Biochemist: The target is a bacterial FAD/FMN-containing dehydrogenase, possibly just one domain of it: MKWLVFFLSVLQCSLAAASEYAIGDHLSVVSLQDQFDQPIAVDNKTHWVLFTRSMDGADVAKTALDGMTTTQLQQYGIVYVADVSGMPSLILKFVAQPKMKDLAYAIALDKEGEATKLFPTAKDTAALLDVDNLQITQIRYFDKAEALKSVLADLMK

The starting design is a 72-residue minibinder: SPWLSENEQSRLAFAIDWMLAYLKTLEEFRQEIERLREEPKEEGDAERAEEEERIYAEAQREEPAFIRYLFG

Predicted complex (target, then binder):
């Protein structure tokens, strides 16, 4: 049985070479479009990335961002990135994007899932990445909007 | 509701809000298709009605995947 454990460990190491970004890693510049088809990016001016990949995570983010605007997020270098590749393409185009236009803030939309493939995620959470010149310095996961809202409020002092 | 946590209540309300937006959009498509076919007023209205009918039908085929995305 020790050789089976060894095989699994080696296989795990090989597969882990394509693992999610970790603290200390550098993000590539991410250039996306928002719900208005306008350019929005994660770049060297970004200080925090809020990331969601699921509807549960999106609910946390939406509730925490209530009352915030694109201008406020930009002022503090906060970019909200959403992997929406799990949503069917016609519903994304004709239902989701129009509905997102009712929000006071822009969402950087990863429609194909490739740009955010390695972004850290935990089940049913919103992730907050602290970024300094594209290097990740902290990763926090939120399954409760009140906690995320409190952190965002502290960032914006 | 005492049967759901605050998080569960928020998730359910969020998913319902998205379902309502979907249903409203389908109804708007249906109404526009009907208008274009019953009262064609401009050149190209019949072609536009056919295009919108195609989109409407394809969106309805996407509904199971959308429900899984909302509630999965």
């Amino acid at each position: 049985m020790k050789w089976l454990v060894f095989f699994l460990s080696v296989l795990q190491c090989s597969l882990a070479a394509a693992s999610e970004y970790a603290i200390g890693d550098h993000l590539s510049v991410v250039s996306l479009q928002d719900q208005f088809d306008q350019p929005i990016a994660v770049d060297n001016k970004t200080h925090w990335v809020l990331f969601t990949r699921s509807m549960d995570g999106a609910d946390v983010a939406k509730t925490a961002l209530d009352g915030m605007t694109t201008t406020q997020l930009q002022q503090y270098g906060i970019v909200y990135v959403a992997d929406v590749s799990g949503m069917p393409s016609l519903i994304l185009k004709f239902v989701a994007q129009p509905k997102m236009k009712d929000l006071a803030y822009a969402i950087a939309l990863d429609k194909e899932g490739e740009a955010t493939k390695l972004f850290p995620t935990a089940k049913d959470t919103a992730a907050l990445l602290d970024v300094d010149n594209l290097q990740i310095t902290q990763i926090r996961y939120f399954d409760k909007a009140e906690a995320l809202k409190s952190v965002l409020a502290d960032l914006m002092k | 509701s005492p049967w759901l946590s605050e998080n569960e209540q928020s998730r359910l309300a969020f998913a319902i809000d998205w379902m309502l937006a979907y249903l409203k959009t389908l109804e708007e498509f249906r109404q526009e298709i009907e208008r274009l076919r019953e009262e064609p007023k401009e050149e190209g209205d019949a072609e536009r009605a056919e295009e919108e009918e195609r989109i409407y039908a394809e969106a309805q085929r996407e509904e199971p995947a959308f429900i899984r995305y909302l509630f999965g």

Where does it sit?

Structural biologist: On a mostly helical surface. The target offers a hydrophobic patch, including Met55, Pro88, Leu90, Ile91, Phe94 and Val95, alongside charged residues such as Asp56, Asp59 and Lys99. The binder lays two helices across it. All structures and binding outcomes here are computed, with no experiments behind them.

Biochemist: What does W18M, in the binder's first helix, do?

Structural biologist: Predicted binding is stronger, and this variant becomes the incumbent. Trp18 lies against the target's Met55, Ala96, Lys99 and Met100, whereas methionine keeps only Ala96 and Lys99. The binder's Asn7 also loses its hydrogen bond to the backbone of target Asp143. A slimmer, flexible side chain may fit more comfortably, but the contacts alone don't explain the gain.

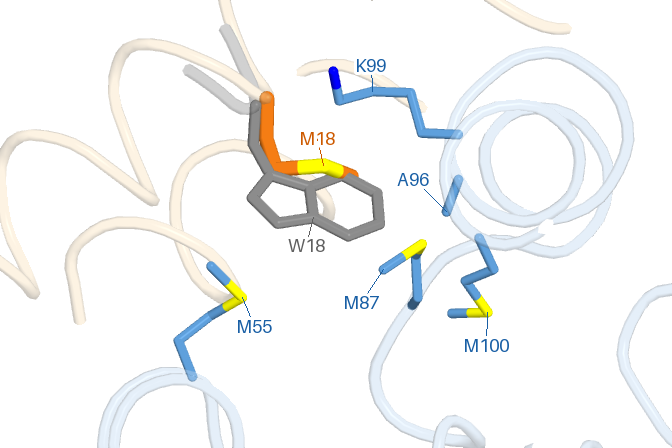
W18M near target Met55, Ala96, Lys99 and Met100, with the old side chain gray, the new one orange and target residues blue. Only one of the repeated predictions is pictured each time, with dashes for its possible hydrogen bonds; the text follows the consensus of the predictions, so the two can differ.

Biochemist: And D17N, next door?

Structural biologist: Predicted binding is far weaker. The binder's Asp17 forms a salt bridge with target Lys99, and with asparagine the binder cannot be placed reliably. The side chains are similar in size, so the lost charge is the likely cause.

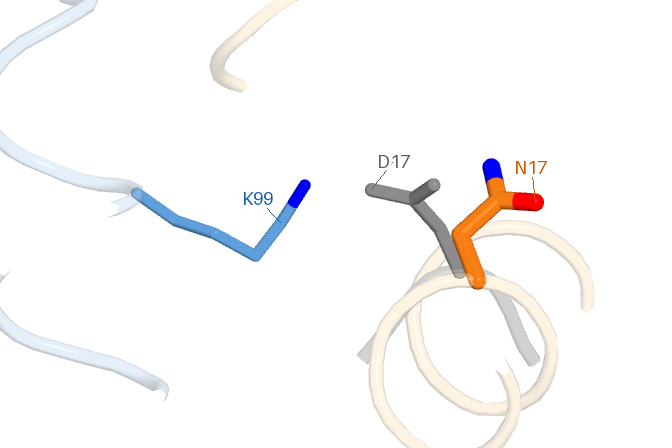
D17N laid onto the earlier design's pose, beside target Lys99.

Biochemist: How about A59M, in the second helix?

Structural biologist: It strengthens predicted binding and joins W18M in the incumbent. Ala59 only grazes the target's Leu90 and Ile91, while methionine settles against both and reaches Phe94. The longer nonpolar chain probably fills space that alanine leaves open over the hydrophobic patch.

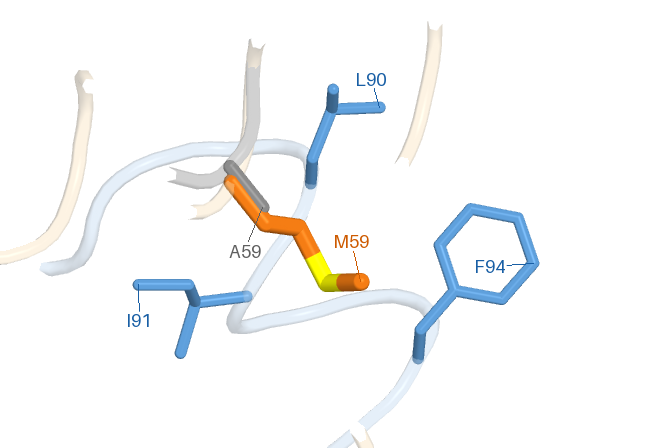
A59M with target Leu90, Ile91 and Phe94.

Biochemist: What happens with D17E?

Structural biologist: Predicted binding is about the same, so Asp17 stays. Glutamate preserves the salt bridge to target Lys99 and adds some packing against it. Together with D17N, this suggests that charge matters more here than length.

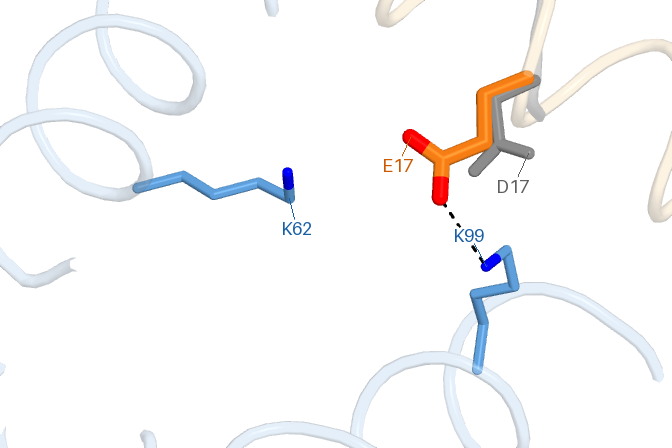
D17E with target Lys62 and Lys99.

Biochemist: And T25V, further along the first helix?

Structural biologist: There is no real difference in predicted binding. Thr25 touches the target's Phe94 and Val95; valine keeps only Val95, and binder Met59 loses contact with target Ile91. Trading a hydroxyl for a methyl brings no evident benefit, and threonine remains.

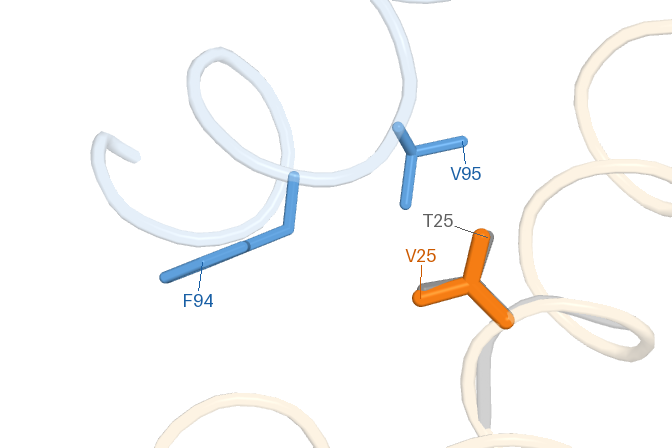
T25V with target Phe94 and Val95.

Biochemist: What does E58D do in the second helix?

Structural biologist: It leaves predicted binding level, and the incumbent stands. Either acid rests against target Leu90, so glutamate's extra reach appears unnecessary.

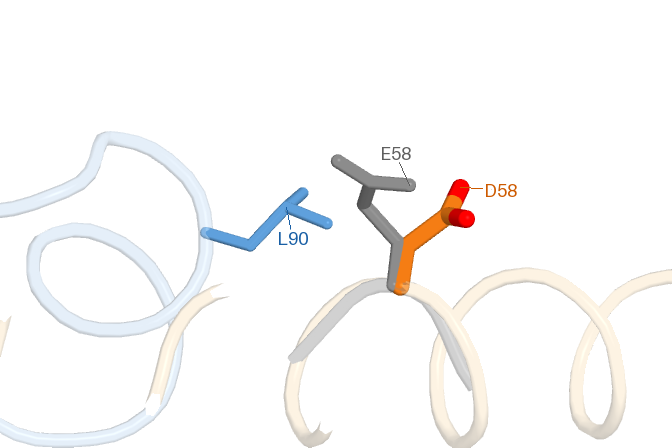
E58D beside target Leu90.

Biochemist: What about R11K, early in the first helix?

Structural biologist: Predicted binding hardly moves. Arg11 lies against the target's Asp56 and Asp59, with a salt bridge to Asp56 and a backbone hydrogen bond to Asp59. Lysine retains all but the salt bridge, which therefore seems to contribute little.

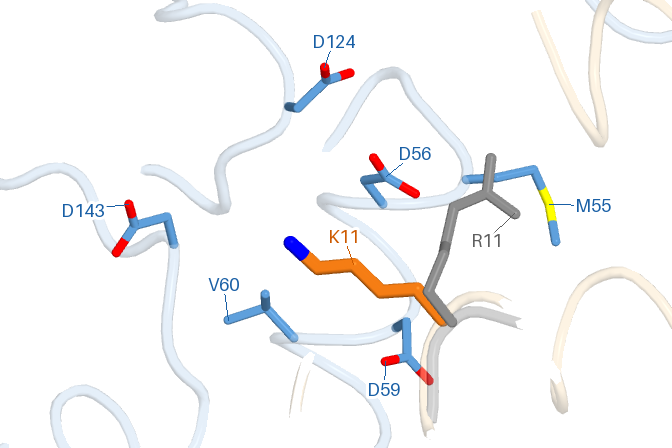
R11K near target Met55, Asp56 and Asp59.

Biochemist: And an aromatic ring there, R11F?

Structural biologist: Again, predicted binding is similar. Phenylalanine gives up the salt bridge and leans on the target's Met55 and Asp56. The hydrogen bond to target Asp59 survives, since it uses the binder's backbone.

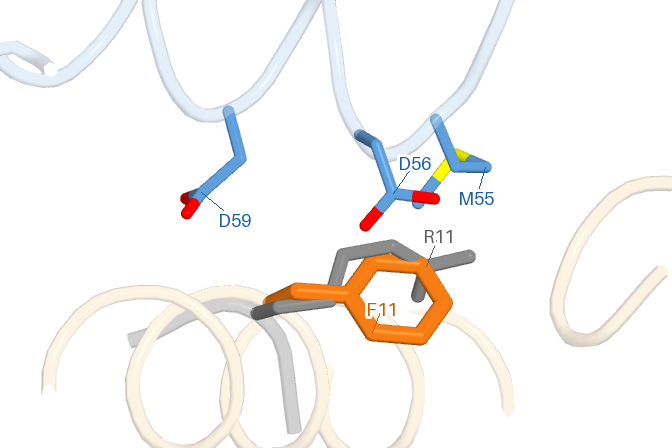
R11F with target Met55, Asp56 and Asp59.

Biochemist: What about a small polar residue, R11N?

Structural biologist: That also matches the incumbent in predicted binding, so Arg11 stays. Asparagine replaces the salt bridge to target Asp56 with a hydrogen bond and keeps the backbone bond to target Asp59. Binder Asn7 regains its bond to the backbone of target Asp143, without apparent benefit.

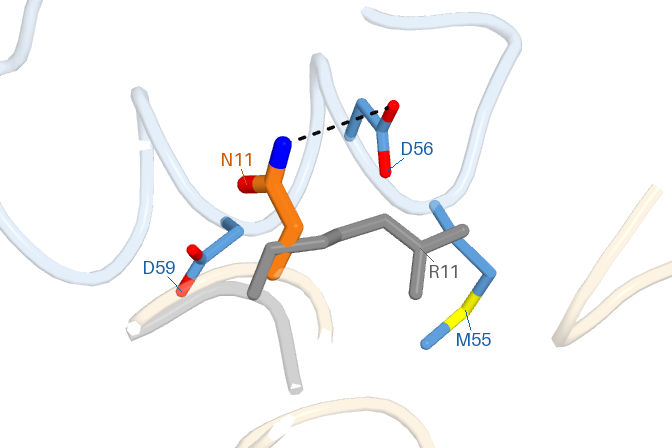
R11N with target Met55, Asp56 and Asp59.

Biochemist: How does A15S fare, one turn along?

Structural biologist: Predicted binding is essentially unchanged, and alanine is retained. Both side chains merely brush target Met55, and the added hydroxyl finds no partner on the target.

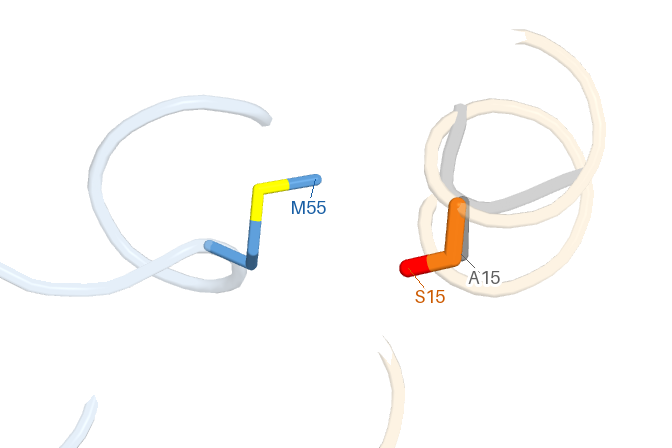
A15S beside target Met55.

Biochemist: And N7Y, near the binder's N terminus?

Structural biologist: The variant comes out even in predicted binding and isn't kept. In the incumbent, Asn7 skims the target's Asp59, Asp143, Lys144 and Glu146. Tyrosine rests on Lys144 and hydrogen-bonds to Glu146, but contacts at this end of the site seem to count for little.

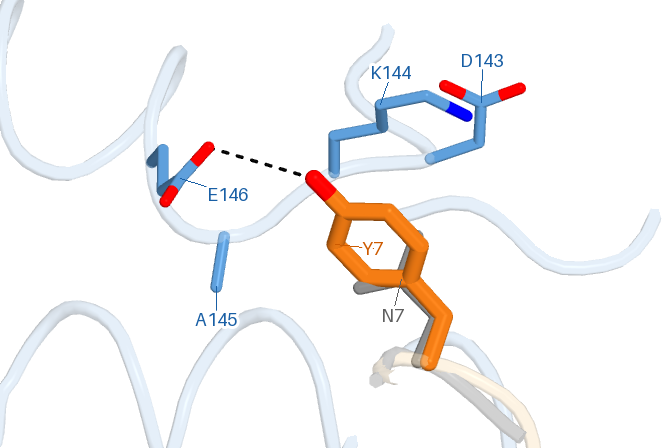
N7Y with target Asp143, Lys144 and Glu146.

Biochemist: What does Y56R do in the second helix?

Structural biologist: It weakens predicted binding sharply. The binder's Tyr56 has no consistent contact with the target, yet with arginine no dependable pose emerges. Interface contacts don't explain this; the ring may support the binder's own fold.

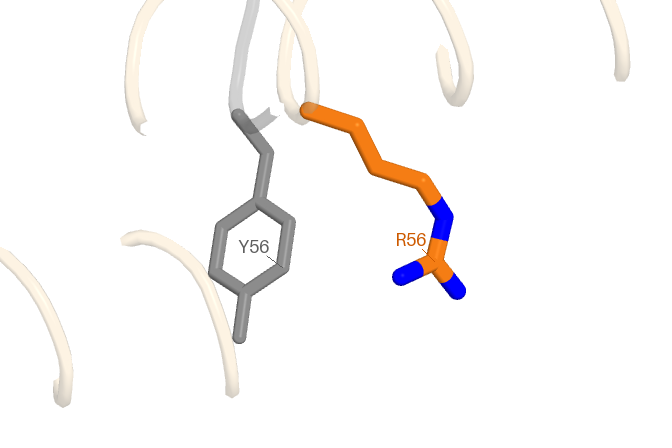
Y56R laid onto the earlier design's pose, with no target residue close enough to draw.

Biochemist: And E62R, on the same helix?

Structural biologist: Much weaker predicted binding, so Glu62 stays. The glutamate nestles against the target's Pro88, Leu90 and Ile91 and hydrogen-bonds to the backbone of Leu90 and Ile91. A carboxylate suits the exposed backbone amides at the start of a helix, and arginine cannot accept such bonds, which probably explains the loss.

The pose shifts. Arginine instead bonds to the backbone of target Ser85, Met87 and Lys111 and forms a salt bridge with Glu112. Binder Ser10 and Arg11 lose their hydrogen bonds to target Asp59. New contacts, including a salt bridge from Arg11 to that aspartate, evidently don't compensate.

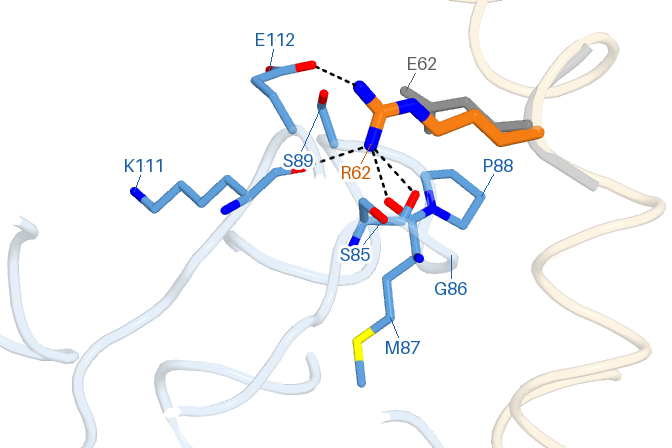
E62R with the old binder laid onto the new pose, near target Ser85, Met87, Pro88, Lys111 and Glu112.

Biochemist: What about F29Y, late in the first helix?

Structural biologist: Predicted binding holds steady, and the incumbent is unchanged. Phe29 sits against target Phe94, which tyrosine scarcely reaches, and binder Thr25 and Met59 lose their contacts with it too. Some loosening around that ring appears tolerable.

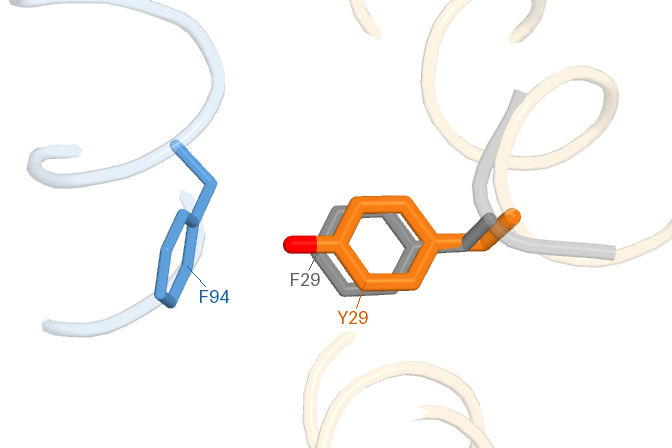
F29Y beside target Phe94.

Biochemist: And I55F, in the second helix?

Structural biologist: It makes no appreciable difference to predicted binding, so isoleucine stays. Ile55 touches target Phe94, and phenylalanine extends to target Leu90 as well. Binder Met59 already covers both, perhaps making the extra contact redundant.

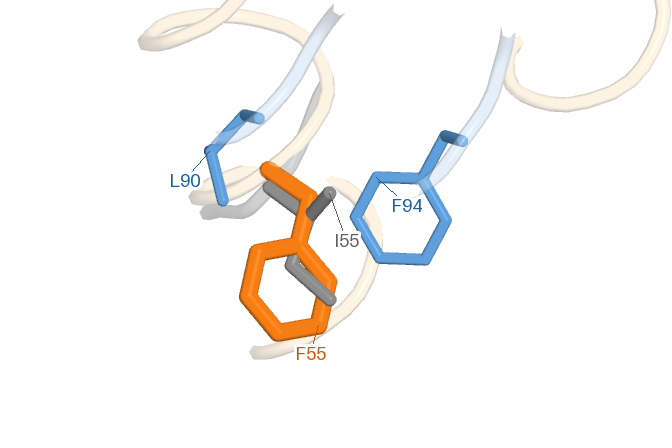
I55F with target Leu90 and Phe94.

Biochemist: What does the charge reversal R11D do?

Structural biologist: Predicted binding stays about where it was. Aspartate puts a negative charge near the target's Asp56 and Asp59 but keeps the backbone hydrogen bond to Asp59. Binder Asn7 regains its bond to target Asp143, while binder Met59 loses touch with target Ile91. Any repulsion seems small or offset, and the change isn't adopted.

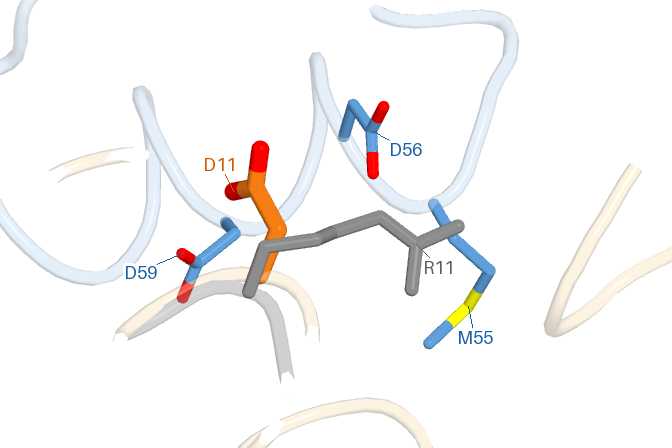
R11D with target Met55, Asp56 and Asp59.

Biochemist: And R11Y?

Structural biologist: Neither stronger nor weaker in predicted binding. Like phenylalanine, tyrosine lies against the target's Met55 and Asp56, losing the salt bridge and keeping the backbone bond. Binder Asn7 and Met59 respond as with R11D. Side-chain identity appears to matter little here.

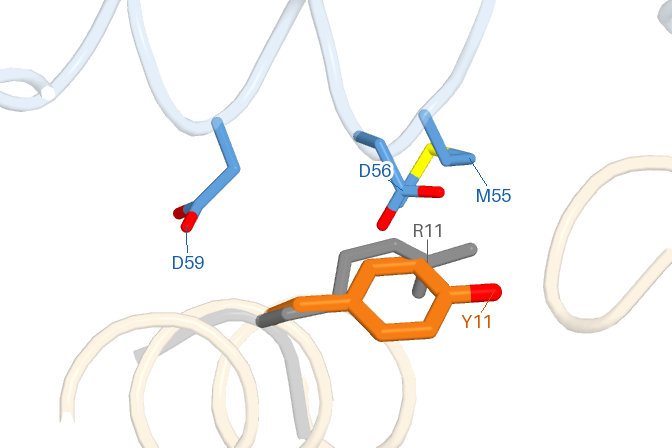
R11Y with target Met55, Asp56 and Asp59.

Biochemist: Which design is best overall?

Structural biologist: The incumbent carrying W18M and A59M. Its predicted binding is far stronger than the starting design's, and its interface is modelled with confidence.

Its sequence is: SPWLSENEQSRLAFAIDMMLAYLKTLEEFRQEIERLREEPKEEGDAERAEEEERIYAEMQREEPAFIRYLFG

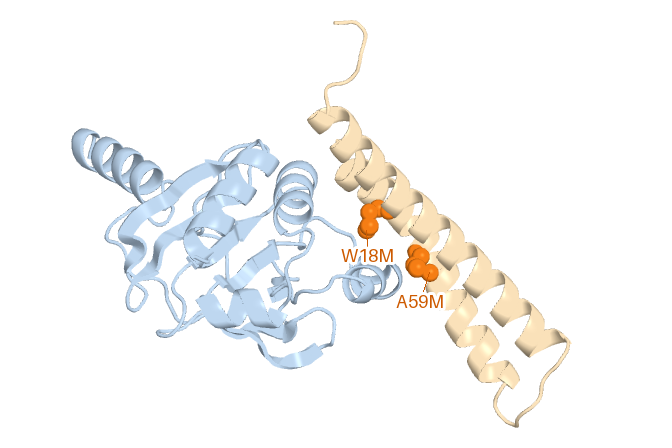
The whole final complex, with the target pale blue, the binder pale orange and the W18M and A59M side chains as orange spheres.

Biochemist: So what does this target want from a binder?

Structural biologist: The predictions favor nonpolar cover for the hydrophobic patch, together with well-placed acids. Methionine is preferred to alanine at binder position 59, against target Leu90, Ile91 and Phe94, and to tryptophan at position 18, against target Ala96 and Lys99. Position 17 favors aspartate or glutamate for target Lys99, and position 62 favors glutamate for the backbone of target Leu90 and Ile91. The binder's Phe14, Tyr22, Phe66, Tyr69 and Leu70 supply further packing, though no variant tests them.

Binder position 11 accepts varied side chains, and the changes tried at 7, 15, 25, 29, 55 and 58 are neutral. The predictions argue against neutralizing the binder's Asp17, reversing the charge of its Glu62, or replacing its Tyr56 with arginine, even though that tyrosine has no steady hold on the target.